# Minibinder mutants against cyanobacterial heat shock protein C

A histidine in a glycine-containing loop is the landmark of this site on heat shock protein C from Cyanophyceae. The starting design, a 66-residue helical minibinder, meets it with three side chains. All structures and binding outcomes here are predictions, with no affinity measurement behind them.

Target sequence: MNMVERFNTVKTEVIKWRDFTLNSEIYDLSHLNAHSVEYLDNRDENNLIPYKFIVTYGLHCFTKELQELTKEESQLLMYNAPRESRPFNFERYYLSKQLPEIIKALGQSTTLVCHAGYGNYAIVKVVDSEGVEVDYFVVFRVFKETKKLRLHVTSAYPKDEGIGKIKKVNFFVIAKNLLNNKKLPKP

Starting binder sequence: MKELSDDEYVDFLDRLNDYLEEKNKKKGGNLTKKDVFKYSKEFAERYGVLLAEGDILLIIMQLFPD

The histidine is target H115, contacted by V10, L13 and D14 of binder helix 1. Binder helix 3 lies against target Y121, F137 and the loop running through I163 to K167. Each mutant is built on the incumbent, the best design so far, and compared with it. Mutations always refer to the binder.

## 1. D6F

D6F is predicted to destabilize the complex severely. In helix 1, D6 forms a salt bridge with target K167, hydrogen-bonds to the backbone of target N170 and rests against target V169 and V173. The mutant cannot be placed reliably on the target, plausibly because phenylalanine adds bulk and can make neither polar interaction.

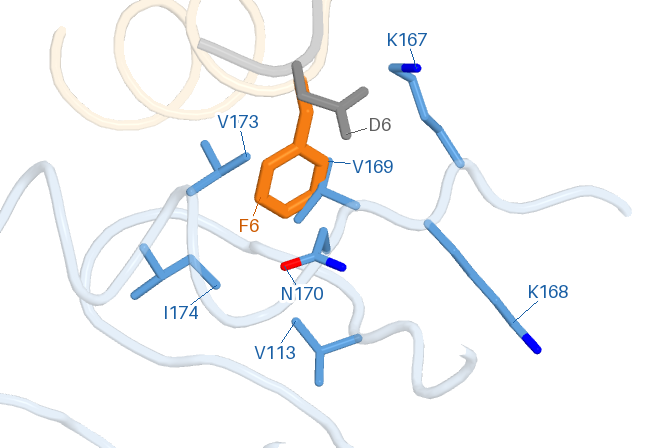
D6F laid onto the earlier design's pose near target K167, V169, N170 and V173, with the old side chain gray, the new one orange and target residues blue. Throughout, dashed lines are the polar contacts of just the one model drawn; a bond that most other predictions lack is treated as absent in the text.

## 2. D6M + E21Y

With D6M + E21Y, computed binding goes down sharply. E21, further along helix 1, has no persistent target contact to lose, whereas methionine at position 6 again removes the carboxylate. No dependable pose emerges. The two mutations are not separated, but the result fits a need for aspartate's polar bonds that even a flexible hydrophobic chain cannot meet.

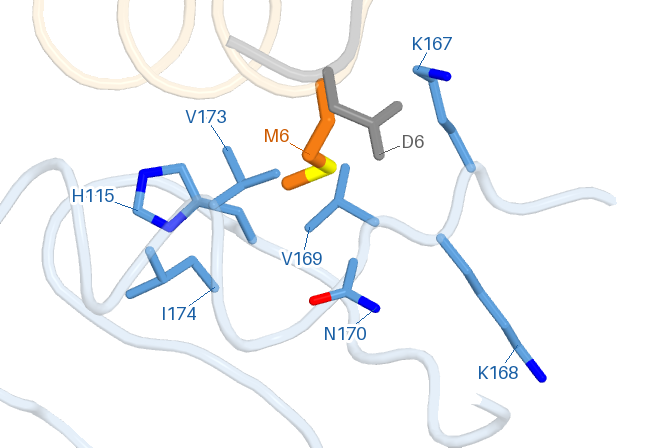
D6M laid onto the earlier design's pose near target H115, K167, N170 and V173.

## 3. L58F

The predicted effect of L58F is strongly negative. L58 in helix 3 nestles among target C114, Y121, F137, I163 and I166, and its backbone hydrogen-bonds to Y121. The mutant's binding mode is uncertain. Phenylalanine is also hydrophobic, so the likely difficulty is fitting a larger, rigid ring into this pocket.

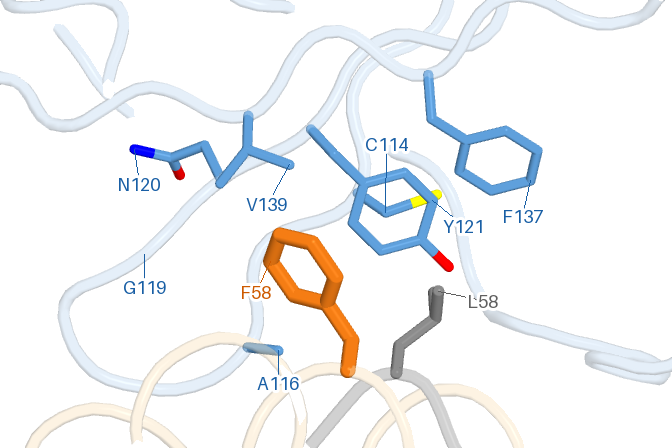
L58F beside target C114, A116, Y121 and F137.

## 4. S5D

S5D ranks better and becomes the incumbent. Neither serine nor aspartate at this loop position keeps a contact with the target. Elsewhere, binder V10 gains packing with target V173, binder N17 with target Y118 and binder E21 with target F7. Aspartate just before a helix can cap its N-terminus and may steady helix 1, though the contacts do not establish a cause.

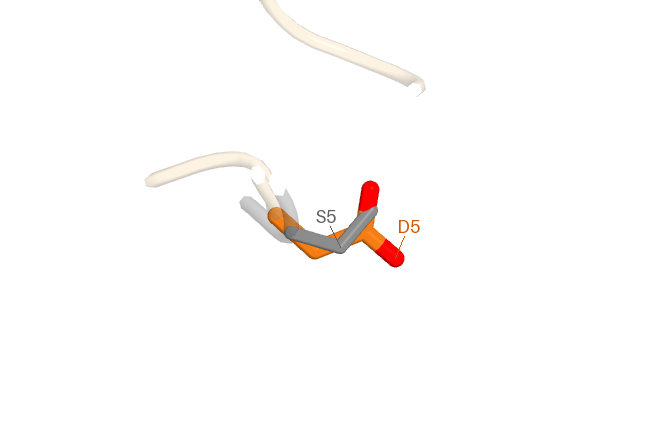
S5D, with no target residue near enough to be drawn.

## 5. G54W

The modelled interface deteriorates greatly with G54W. G54 in helix 3 only grazes target I163, K165 and I166, and the tryptophan mutant has no trustworthy placement. Having no side chain here probably lets the helix approach the target loop, leaving too little room for an indole.

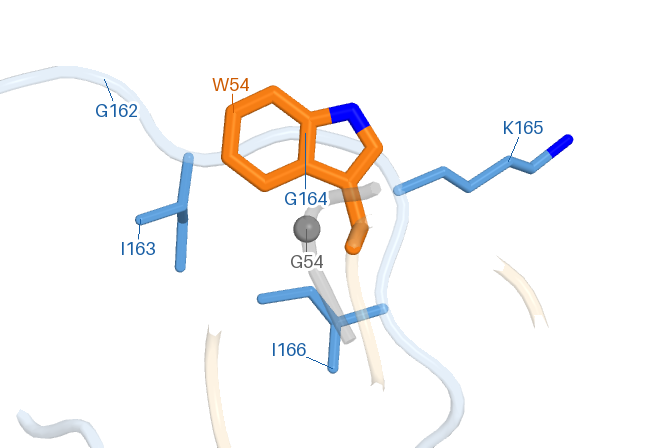
G54W next to target I163, G164, K165 and I166.

## 6. R15L + N17L

R15L + N17L ranks far worse. Both lie in helix 1, where position 15 has no regular target partner before or after. N17 touches target F7, G117 and Y118, and leucine keeps only the last two. Binder D14 also loses its hydrogen bond to target H115, and binder V10 leaves target V169 and V173, although binder L13 picks up target A116. This suggests a shift of helix 1, which cannot be assigned to either mutation alone.

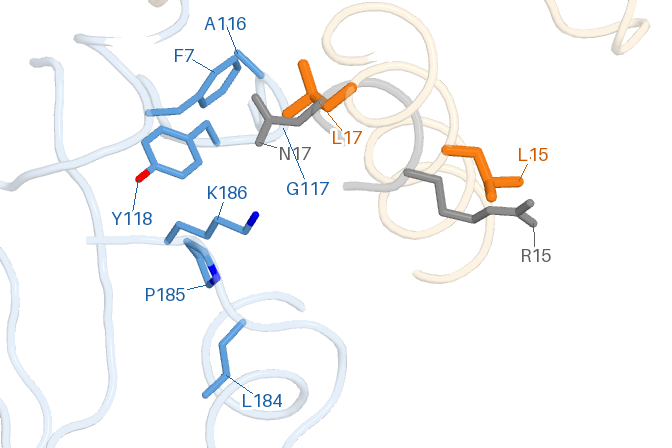
R15L + N17L with target F7, G117, Y118 and L184.

## 7. R15M + Y47E

Computed binding goes down with R15M + Y47E. Neither position 15 nor position 47, in helix 2, holds a lasting target contact in either design, so the contacts leave the result unexplained. The pair makes the binder more negative and removes an aromatic side chain, which could affect its own fold.

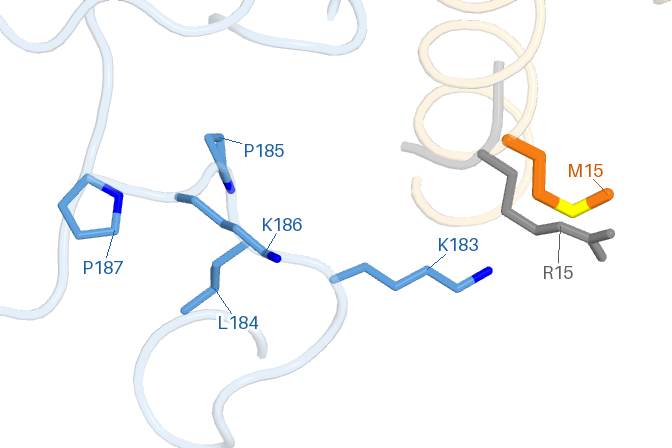
R15M near target K183, L184, P185 and P187.

## 8. L58F

L58F, now on the S5D background, is predicted to destabilize the complex greatly. Leucine still occupies the pocket of target C114, Y121, F137, I163 and I166, and phenylalanine again leaves the pose unresolved. The gain from S5D does not offset what appears to be a poor fit.

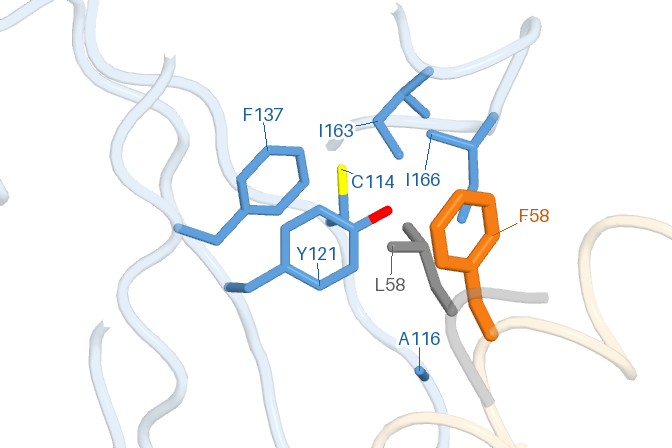
L58F among target C114, Y121, F137, I163 and I166.

## 9. D11V

The predicted effect of D11V is roughly neutral, and it is not kept. D11 in helix 1 brushes target N177 and K182, while valine leans on target L184. Binder Y9 gains target V169 and binder L13 gains target A116, but binder V10 loses target V169 and V173. Packing seems to be redistributed with no net benefit.

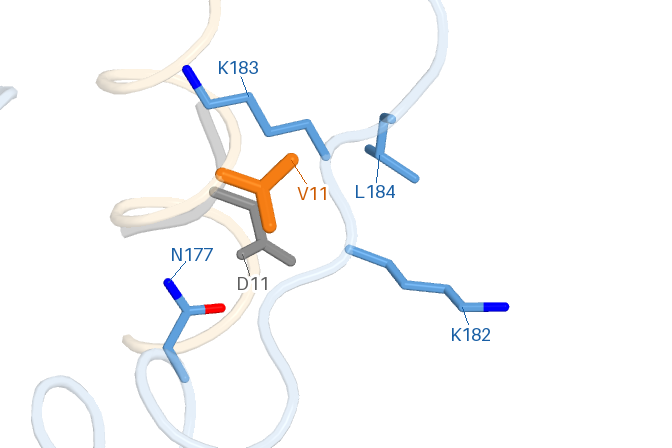
D11V near target N177, K182 and L184.

## 10. L58Q

L58Q sends computed binding steeply down. Leucine's contacts with the hydrophobic pocket around target Y121 and F137 give way to an ill-defined complex. Glutamine is closer to leucine in size than phenylalanine is, but its amide is costly to bury. Together, the substitutions suggest that this pocket selects for both shape and nonpolar character.

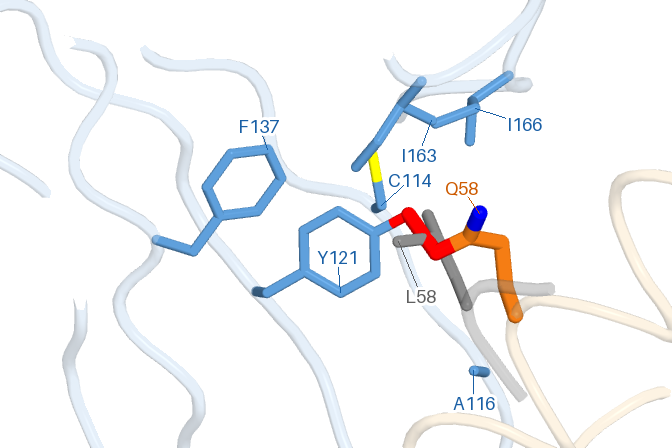
L58Q among target C114, Y121, F137, I163 and I166.

## 11. A52Y + D55N

The modelled interface improves with A52Y + D55N, and both join S5D in the incumbent. A52, in the loop before helix 3, scarcely reaches target K165, whereas tyrosine lies along target K165, I166 and K167. In helix 3, N55 retains aspartate's packing against I166 and its hydrogen bond to the K167 backbone. An aromatic ring suits the long aliphatic stems of lysines, making the added packing a plausible cause, but neither mutation is tested alone.

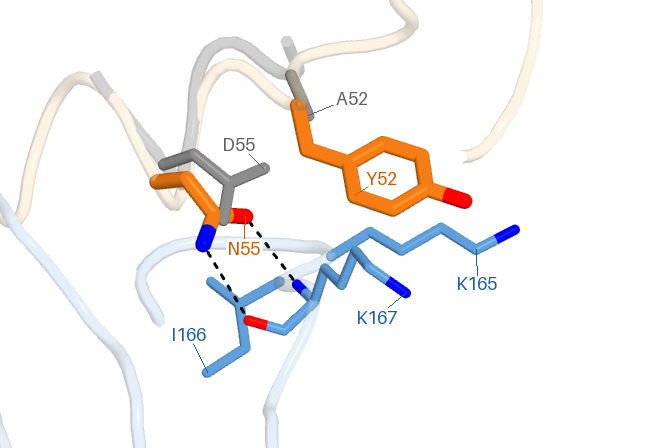
A52Y + D55N beside target K165, I166 and K167.

## 12. L13I

L13I is predicted to stabilize the complex and is carried forward. Leucine at this helix 1 position contacts target H115, and isoleucine covers both H115 and A116. Binder N17 gains a hydrogen bond to the target A116 backbone while losing its packing with target G117. Binder Q62 trades packing with target Y121 for A116 and adds a hydrogen bond to the G117 backbone. Branching nearer the main chain may let the binder sit more snugly on this loop.

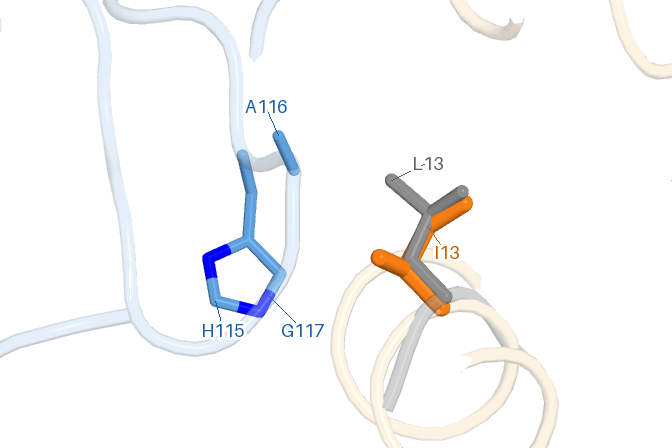
L13I beside target H115, A116 and G117.

## 13. F12K

F12K ranks worse than the incumbent. F12 in helix 1 makes only glancing contact with target L184, and lysine finds no steady partner, though binder L63 gains target Y118. These small changes hardly account for the result. The phenylalanine may instead support the binder's own packing.

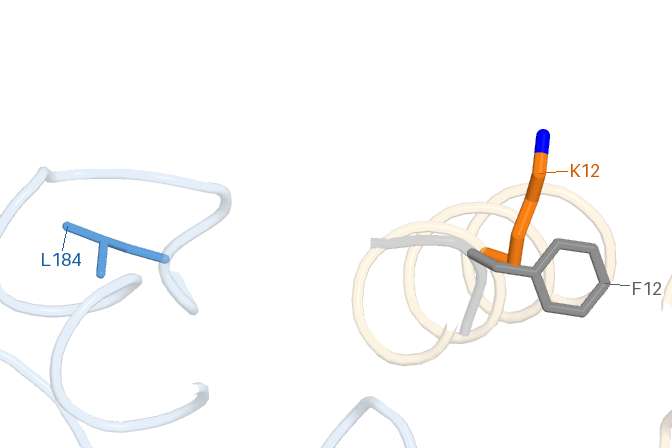
F12K near target L184.

## 14. Y47E + Q62P

For Y47E + Q62P, the predicted effect is negative. In the incumbent, Y47 rests on target P187, a contact that glutamate lacks. Q62 in helix 3 hydrogen-bonds to the backbone of target A116, G117, Y118 and G119, packs against A116 and Y118, and bonds through its own backbone to Y118 and Y121. Proline replaces this network with packing against target F7 and Y121, while binder M61 loses its contact with Y121.

Proline has no hydrogen-bond donor and tends to distort helices, so it is a reasonable suspect. However, Y47E appears in mutant 7 as well and may share the responsibility.

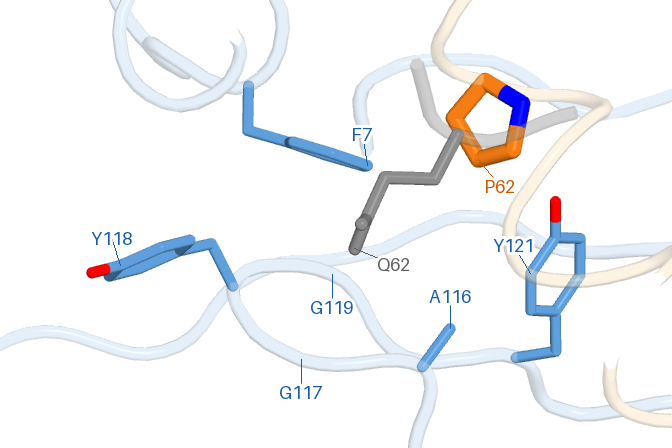
Q62P with target F7, A116, G117, Y118, G119 and Y121.

## 15. Y52W

Y52W leaves computed binding about level, so tyrosine stays. Tryptophan lies against the same target residues, K165, I166 and K167. This loop position apparently accepts either ring and gains nothing from the larger one.

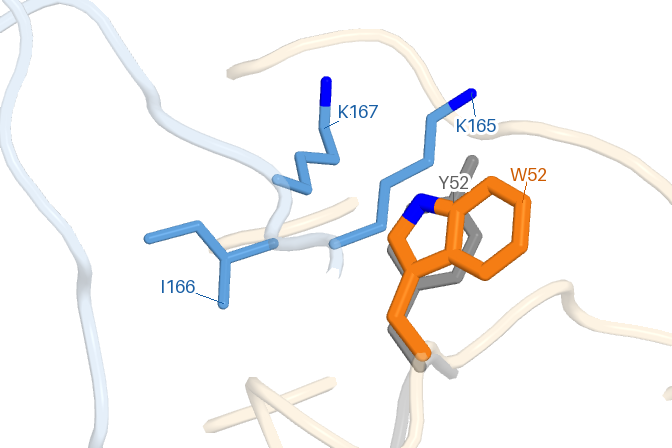
Y52W beside target K165, I166 and K167.

## The best design

The overall best is mutant 12, which carries S5D + L13I + A52Y + D55N. It ranks far better than the starting design, and its interface is predicted with confidence.

Final binder sequence: MKELDDDEYVDFIDRLNDYLEEKNKKKGGNLTKKDVFKYSKEFAERYGVLLYEGNILLIIMQLFPD

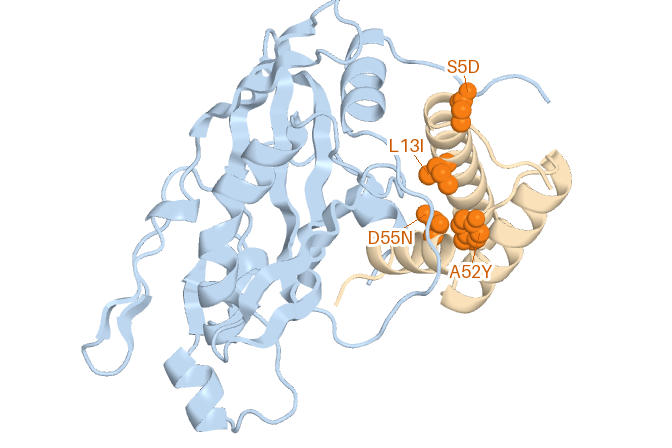
The whole final complex, with the target pale blue, the binder pale orange and the side chains that differ from the start as orange spheres.

## What this target wants from a binder

The predictions favor two anchors. One is aspartate at binder position 6, paired with target K167 and the N170 backbone. The other is leucine at position 58, in the pocket of target C114, Y121, F137 and I163.

Along the target loop from H115 to G119, the favored design combines aliphatic packing from binder V10 and I13 with hydrogen bonds from binder D14, N17 and Q62. Against target K165 to K167, it has an aromatic ring at position 52 together with asparagine at 55, and it keeps glycine at 54. Aspartate at position 5 is preferred even without a direct contact.

The models argue against hydrophobic replacements for binder D6, a larger ring or a polar amide at 58, a bulky side chain at 54 and lysine at 12. They also disfavor R15L + N17L, R15M + Y47E and Y47E + Q62P, although these are judged only as pairs.